# Editing a minibinder against a Bacillaceae hydrolase

The target is a hydrolase from Bacillaceae: MAELKGIEILTIEKNSFVIHPTLIWDEKQTLLIDTGMPGFMEDINVVMAKANKSLEDLTGILLTHQDIDHIGSLPEILTACTQYLTIYAHEGDIPFIEGDIPLLKANPDNFSEKEWESLPDPFKFIYLHPPKAKVTASLHDNQLLDIDGGIEIIHTPGHTPGHISLFHKRSGTLVAGDALLAEDGRLQHPDPVNTPNMELAIQSLKKLLAYPIKQIVCFHGGMVTENIQEQLEGLVQSKAL

The starting minibinder is: MRRRKSIAEEFAELLGVSEEDLRRYVEITFGRPEVAEVIERMIRYFEFVGTPEAKAYAEFYKKGKRQI

Computed backbone of the complex, before any changes:
């Protein structure tokens, strides 16, 4: 039975590899939050069935940030879909998502000649030819999207300059993106290897304390439901590993 | 009895890098996915891109994947 509005965690699990894009919808709009790595279009379509939805139902796609494992299937989905899709992202990541600037974590200019020479050729290829697409709706901190009772945009930079998390007001769910990781039901700081400005990322977590969060979906690690306020307070006060 | 090589070990050999370096490149590029899933997804992406160079990479990794 299809629900007229809702939120669904679109967990994709392949062996031990697990990611958690999210779907939020109401009677008028169906919003996919993040698109996984390149080549995930069909996997996304399959898991959307949990909400009795398919790619043809989408009205928008929101990117929490520019990283390849979040924007990866966006061009494939846009090519496959005939309906108009609003593509949302924070202005700080738009030039990267649109391909005007090389992706922050895949910029050839950030490699020494020796480091670049050591990259296997397929990684060089994807860094030079990353997935990209036009963003049609720029997002800002504290912006409210009128979908399923309201989605508040929270600018949570540090992992990338334009990283956002989303607070879904009706359910009390924070869709964290990569502002947080989860491991065994416990929140963690974002991955230090992939977080260029860890101090800013931790400072961004302070914003989350102001929201009445009932549960957090981390793209990496999934749902966390217990002791949210206490866990966030601990992360804000501690230093990253 | 010989321990079976993981997919990461076999692809590291195919690519001419250490397993540690391969996992690091995967982590930097894609976060923390399994190497096997990264290879599968890169094949799909290269096919989507569809240029002669991309198709050549896709065919190379399909051959390596079948050997694993």
């Amino acid at each position: 039975m299809a629900e007229l509005k809702g939120i669904e965690i679109l967990t994709i699990e392949k062996n031990s590899f697990v990611i958690h894009p999210t779907l939020i919808w109401d009677e008028k709009q169906t919003l996919l939050i993040d698109t996984g790595m390149p080549g995930f279009m069909e996997d996304i379509n399959v898991v959307m069935a949990k909400a009795n939805k398919s790619l043809e139902d989408l009205t928008g796609i929101l990117l929490t940030h520019q990283d390849i494992d979040h924007i990866g299937s966006l061009p494939e989905i846009l090519t496959a879909c005939t309906q108009y899709l609003t593509i949302y992202a924070h202005e700080g990541d738009i030039p990267f998502i649109e391909g005007d600037i090389p992706l922050l974590k895949a910029n050839p200019d950030n490699f020494s000649e020796k480091e670049w020479e050591s990259l296997p050729d397929p990684f060089k290829f994807i860094y030079l030819h990353p997935p990209k697409a036009k963003v049609t709706a720029s997002l800002h901190d504290n912006q409210l999207l009128d979908i399923d009772g309201g989605i508040e945009i929270i600018h949570t930079p540090g992992h990338t300059p334009g990283h956002i998390s989303l607070f879904h007001k009706r359910s009390g769910t924070l869709v964290a993106g990569d502002a947080l990781l989860a491991e065994d039901g416990r929140l963690q700081h974002p991955d230090p290897v992939n977080t260029p400005n860890m101090e800013l990322a931790i400072q961004s977590l302070k914003k989350l304390l102001a929201y009445p969060i009932k549960q957090i979906v981390c793209f990496h690690g999934g749902m966390v439901t217990e002791n949210i306020q206490e866990q966030l307070e601990g992360l804000v006060q501690s230093k990253a590993l | 009895m010989r321990r079976r090589k993981s997919i990461a070990e076999e692809f590291a050999e195919l690519l001419g890098v250490s397993e540690e370096d391969l996992r690091r490149y995967v982590e930097i590029t894609f976060g923390r996915p399994e190497v096997a899933e990264v290879i599968e997804r890169m094949i799909r992406y290269f096919e989507f891109v569809g240029t002669p160079e991309a198709k050549a990479y896709a065919e190379f990794y399909k051959k390596g994947k079948r050997q694993i």

All structures and binding effects described here are computed predictions, not measurements.

## 1. L22A+R41Y

Q: Is L22A+R41Y predicted to compromise binding?

A: Yes, so the starting design remains the parent, the best design so far. In binder helix 2, A22 loses the contact leucine makes with target F123. In helix 3, Y41 lies against target K14 and F40 but gives up arginine's salt bridge to D43 and hydrogen bond to the G39 backbone. The binder shifts, and its L15 and V17 leave target P120. Either edit could be responsible.

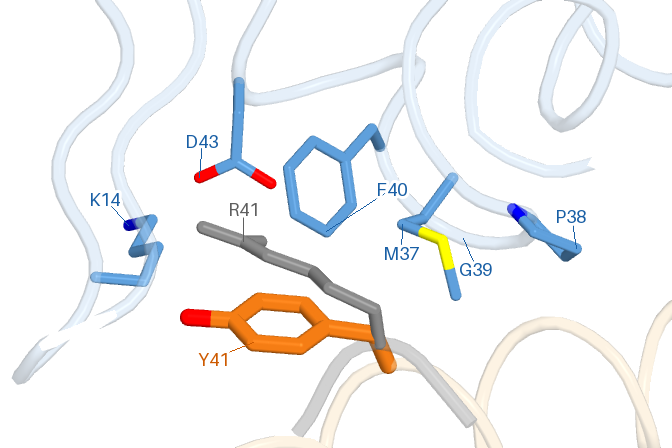
R41Y, with the old side chain gray, the new one orange, and target residues including K14, F40 and D43 blue. Only one of the repeated predictions is pictured each time, with dashes for its possible hydrogen bonds; the text counts only contacts that most of the models share.

## 2. V17I+E27R+F60E

Q: Does V17I+E27R+F60E leave predicted binding better or worse than the parent's?

A: Far worse. In the parent, binder V17 touches target P120, binder E27 sits near the like charge of target D191, and binder F60 makes no lasting target contact. The variant cannot be placed reliably, so contacts do not explain the loss. A charge at position 60 might disturb the binder's own fold.

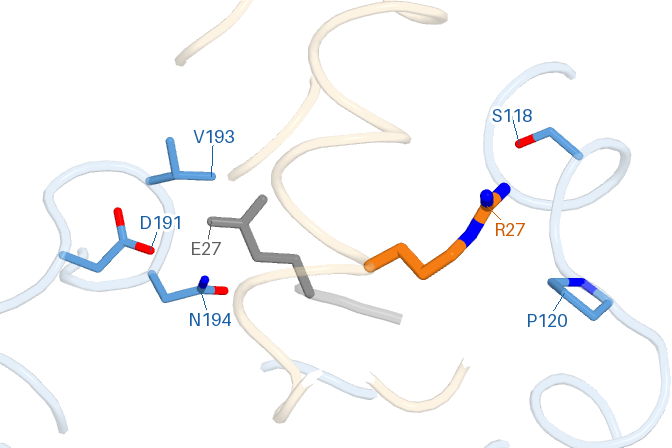
E27R with target D191, V193 and N194.

## 3. T29Y+M42V

Q: How does T29Y+M42V affect the binder compared with the parent?

A: It is predicted to underperform badly. The parent's T29 rests against target F123 and Y127 and hydrogen-bonds to the latter, while its M42 touches target P122. No dependable pose emerges. Tyrosine may be too bulky, or valine too short to replace methionine.

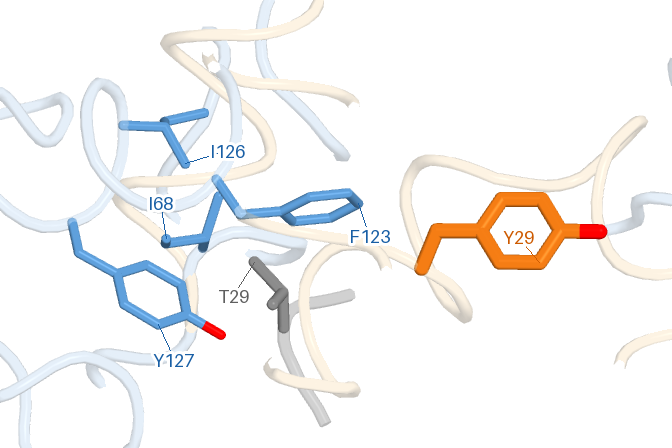
T29Y laid onto the parent's pose, with target F123, I126 and Y127.

## 4. L15M+G31K

Q: Is L15M+G31K expected to weaken binding?

A: Yes, severely. In the parent, L15 of helix 1 covers target P120 and P122, and the loop residue G31 only grazes target D69. The variant's placement is uncertain. Glycine permits backbone turns that lysine resists, so the binder's loop may suffer, although methionine could also fit the prolines less well.

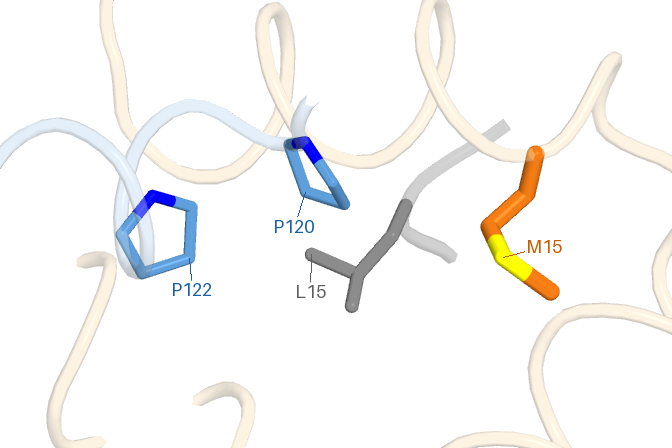
L15M laid onto the parent's pose, with target P120 and P122.

## 5. F30Y+F46H

Q: Is modelled binding better or worse with F30Y+F46H?

A: Much worse. The parent's F30 sits among target M37, I68, F123 and I126, and its F46 meets target P122 and F125. Both edits bring polar atoms to greasy surfaces, a plausible cost, though there is no trustworthy new pose to check.

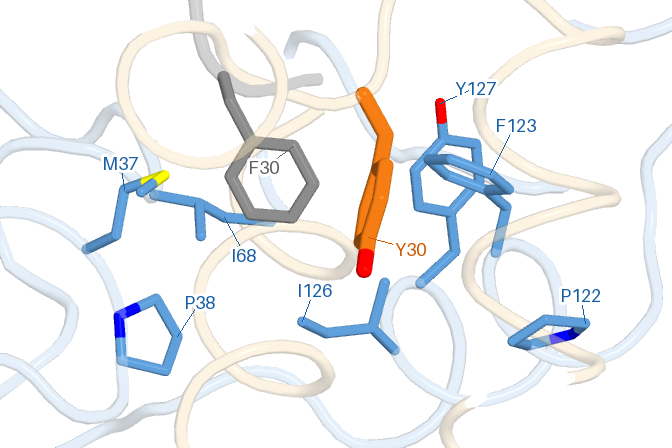
F30Y superimposed on the parent's pose, with target M37, I68, F123 and I126.

## 6. L22F+R41Q+Y45F

Q: How does L22F+R41Q+Y45F compare with the parent?

A: It is expected to fall far short. The parent's L22 touches target F123, its R41 pairs with target D43, and its Y45 lies against target P38, I126 and P131 while hydrogen-bonding to the H129 backbone. Glutamine removes the charge, and F45 lacks the hydroxyl that probably makes that bond. With no reliable pose, the edits' effects cannot be separated.

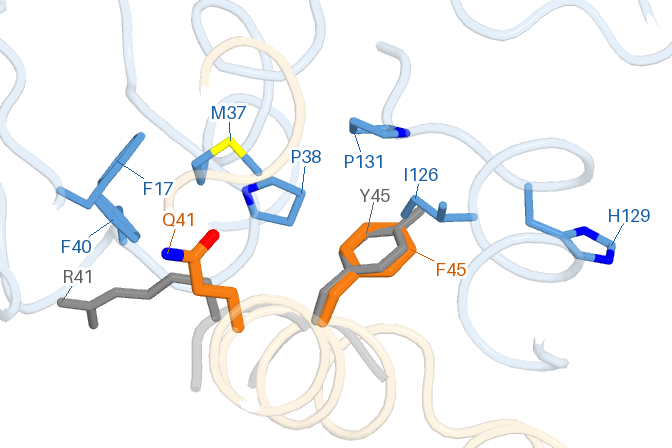
R41Q+Y45F with target M37, P38, H129 and P131.

## 7. V26Y+T29F

Q: Does V26Y+T29F compromise predicted binding?

A: Yes, it does. In the parent, V26 and T29 both face target F123 from helix 2, and T29 hydrogen-bonds to target Y127. A phenylalanine side chain cannot make that bond, and the added rings may crowd an already aromatic surface. Where the variant sits is unclear.

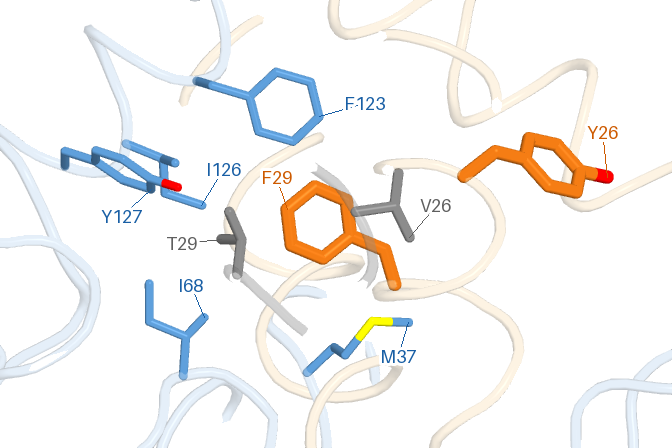
V26Y+T29F laid onto the parent's pose, with target F123, I126 and Y127.

## 8. L22I+F30I

Q: Should L22I+F30I be expected to bind better or worse than the parent?

A: Far worse. The parent's L22 and F30 both touch target F123, and F30 also reaches target M37, I68 and I126. The variant finds no convincing pose. Isoleucine keeps both positions hydrophobic, which suggests that shape and reach matter too.

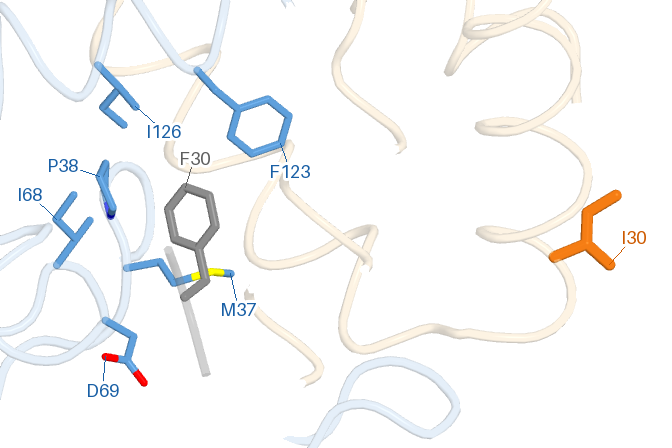
F30I superimposed on the parent's pose, with target M37, I68, F123 and I126.

## 9. R44K+Y45D

Q: What does R44K+Y45D do to the binder relative to the parent?

A: It is predicted to perform much worse. The parent's R44 bonds to target D43 and the G39 backbone, and its Y45 spans target P38, I126 and P131. Lysine keeps the charge, whereas aspartate replaces a ring with a short acid on a nonpolar patch. That seems the likelier cost, but the new contacts cannot be assigned.

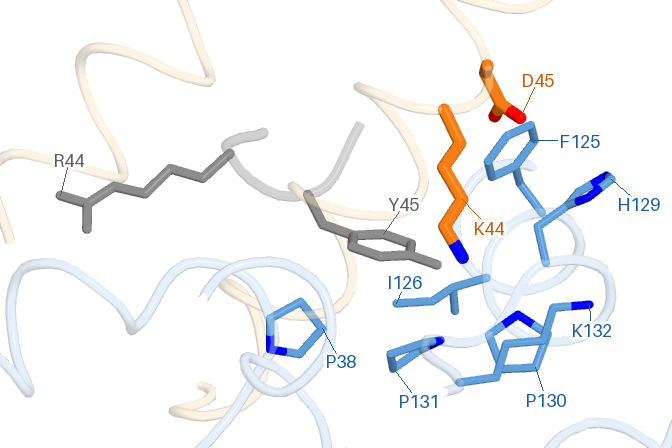
R44K+Y45D laid onto the parent's pose, with target P38, I126, H129 and P131.

## 10. E27R+R41A+Y57F

Q: Is E27R+R41A+Y57F predicted to compromise binding?

A: No, it strengthens predicted binding, and this design becomes the parent. Where binder E27 faces a like charge, R27 forms a salt bridge with target D191 and touches V193. Binder A41 keeps contact with target M37, giving up the bonds to G39 and D43 but also removing a positive charge near target K14. Binder F57 adds target P122 to its contacts with D121 and F125.

Elsewhere, hydrogen bonds to target S16 and S118 disappear. Better charge matching plausibly outweighs these losses, though no edit is tested alone.

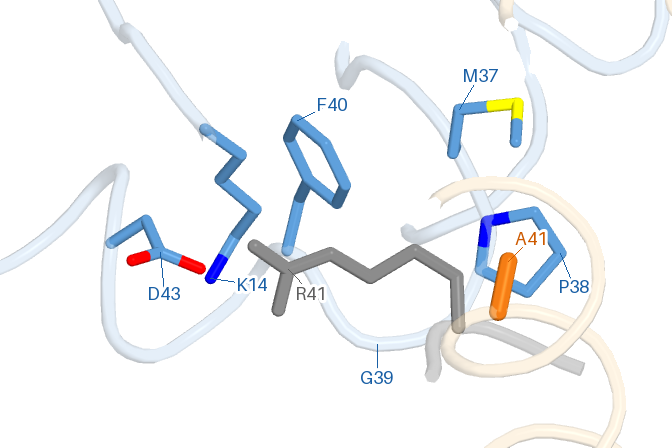
R41A with target K14, M37, G39 and D43.

## 11. L22F+F57Y

Q: Does L22F+F57Y leave modelled binding better or worse than the new parent's?

A: Better, and both edits carry forward. Binder F22 meets target F123 as leucine does, and the restored Y57 keeps target D121, P122 and F125. Elsewhere, binder I28 gains target F111 and binder R32 hydrogen-bonds to target H220, while binder P33 leaves target F17 and M37.

Ring-to-ring packing at position 22 may help, but the contacts do not settle it. L22F also appears in design 6, so a poor combination need not condemn each of its edits.

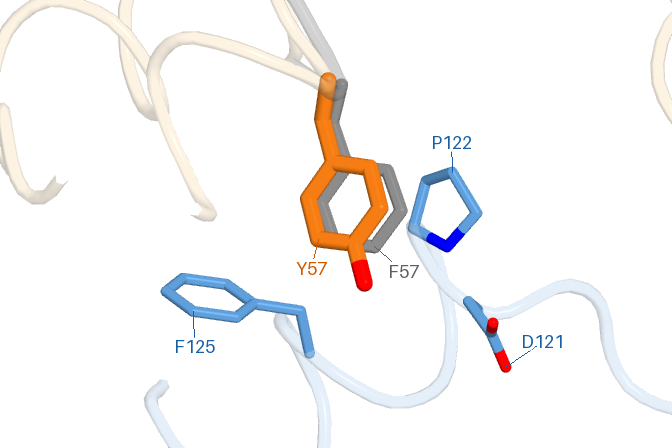
F57Y with target D121, P122 and F125.

## 12. Y25F+F48Y

Q: How does Y25F+F48Y fare against the parent?

A: It is predicted to underperform by a wide margin. Binder F25 keeps target L119 and F123 but loses P120. Binder Y48 stays on target P75 and E76 and now hydrogen-bonds to T79. Binder I28 also leaves target F111. These modest changes do not readily explain so large a drop, especially as binder R24 gains a salt bridge to target E115.

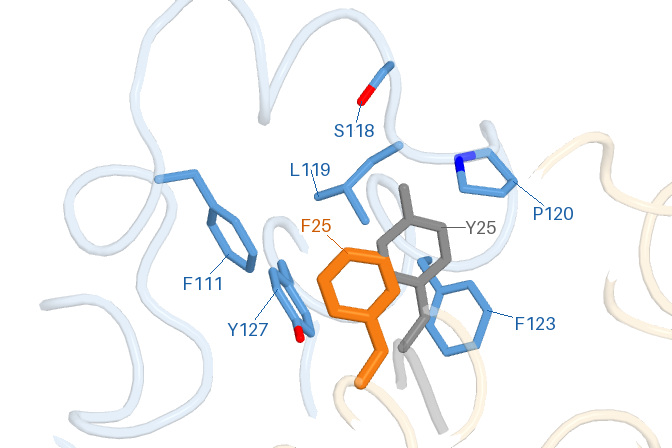
Y25F with target S118, L119, P120 and F123.

## 13. L15Y+F22L

Q: Does L15Y+F22L harm computed binding?

A: Yes, greatly. Binder Y15 still touches target P120 and P122, and binder L22 still touches target F123. Nearby packing rearranges: binder F11 gains target P120 and F123, while binder I28, T29 and F30 lose target F111, F123 and I126 respectively. The larger residue at 15, the smaller one at 22, or both may unsettle helix 2.

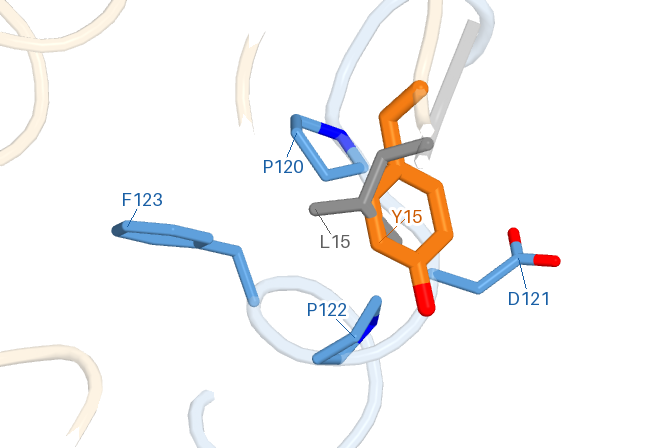
L15Y with target P120, P122 and F123.

## 14. F30W+F46M

Q: Is predicted binding better or worse after F30W+F46M?

A: Far worse. The parent's F30 contacts target M37, I68 and I126, whereas W30 meets only target F123. Binder M46 keeps target P122 and F125 but loses I126. The whole binder sits differently, perhaps because tryptophan cannot fit the space that phenylalanine fills, although F46M may contribute.

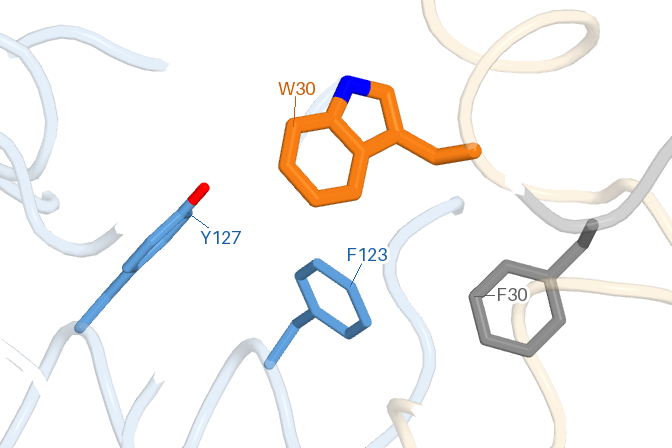
F30W with target F123 and Y127, the parent laid onto the new pose.

## 15. V17I+Y45T

Q: How does V17I+Y45T affect the binder compared with the parent?

A: It is expected to do much worse. Binder I17 touches target P120 just as valine does. Binder T45 reaches only target I126, losing tyrosine's packing against P38 and P131 and its hydrogen bonds to the H129 and P130 backbone. Binder F48 also slips off target T79. The contacts point to Y45T, without clearing V17I.

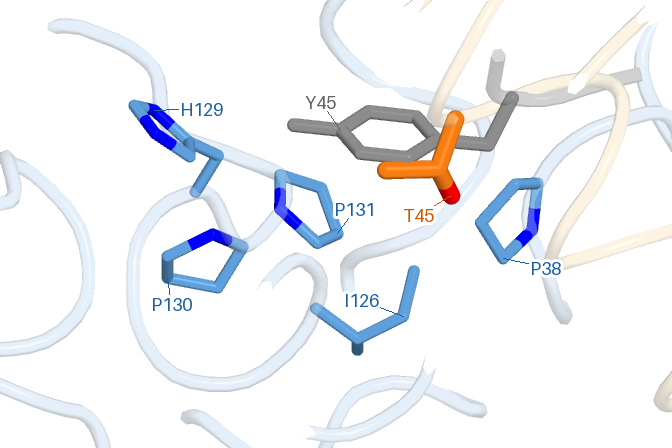
Y45T with target P38, I126, H129, P130 and P131.

## 16. Y57M+Y61F

Q: Is Y57M+Y61F expected to compromise binding?

A: No, predicted binding improves, and this design becomes the parent. In binder helix 4, M57 keeps target P122 and F125 but leaves D121, and F61 retains tyrosine's contact with target P122. Binder R27 regains target V193, while contacts with target F111 and T79 lapse. Both edits remove a hydroxyl, which may suit this nonpolar patch, although design 11 shows that a hydroxyl at 57 is compatible with a gain.

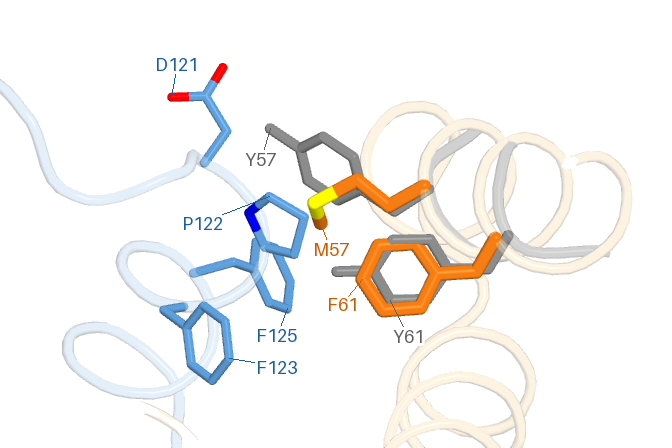
Y57M+Y61F with target D121, P122 and F125.

## 17. R44K+Y45T

Q: Does R44K+Y45T leave modelled binding better or worse than the parent's?

A: Far worse, so the parent stays. Binder K44 keeps target G39 and adds P38. Binder T45 again touches only target I126, forfeiting P38, P130, P131 and the backbone hydrogen bonds. Binder E53 also leaves target F125. Similar losses with different partner edits suggest that removing Y45 is the main cost.

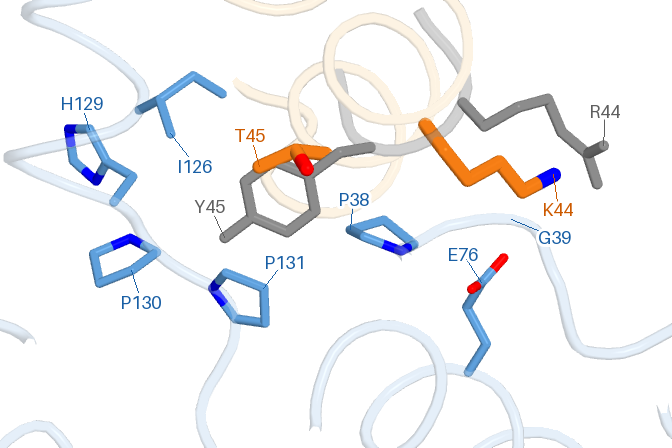
R44K+Y45T with target P38, G39, I126, H129 and P131.

## The best design

Design 16 ranks best and is predicted to bind far better than the start, from which it differs by L22F+E27R+R41A+Y57M+Y61F.

Its sequence is: MRRRKSIAEEFAELLGVSEEDFRRYVRITFGRPEVAEVIEAMIRYFEFVGTPEAKAMAEFFKKGKRQI

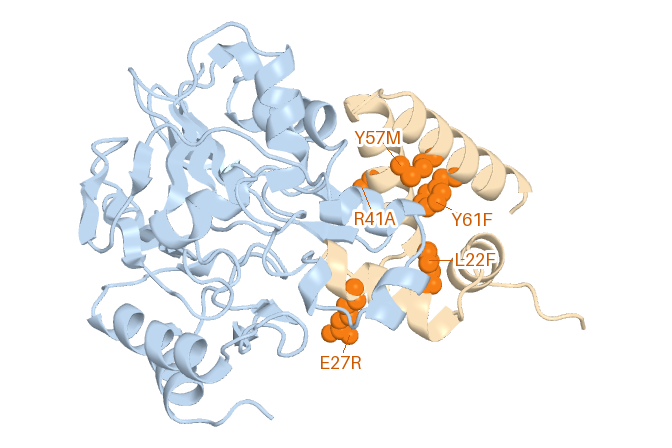
The final complex, with the target pale blue, the binder pale orange and the side chains that differ from the start as orange spheres.

## What this target wants from a binder

The predictions favor close-fitting hydrophobic cover for the target stretch from L119 to Y127. Binder L15 and V17 cover target P120; binder F22, Y25 and V26 surround target F123; and binder M42, F46, M57 and F61 gather on target P122, with F46 and M57 also reaching target F125.

They also favor keeping the binder's tyrosine at 45, which combines proline packing with backbone hydrogen bonds, its phenylalanine at 30 against target M37, I68 and I126, and its small, hydrogen-bonding threonine at 29 beside target Y127. Every design replacing one of these ranks lower, though always alongside other edits. The best designs also place a positive residue at 27, opposite target D191, and a small neutral one at 41, against target M37.

The predictions disfavor extra bulk at binder positions 15, 26, 29 and 30, more polar rings at 30 and 46, and short side chains at 45. Even moving a hydroxyl from position 25 to 48 fares poorly, so a conservative edit should not be assumed harmless.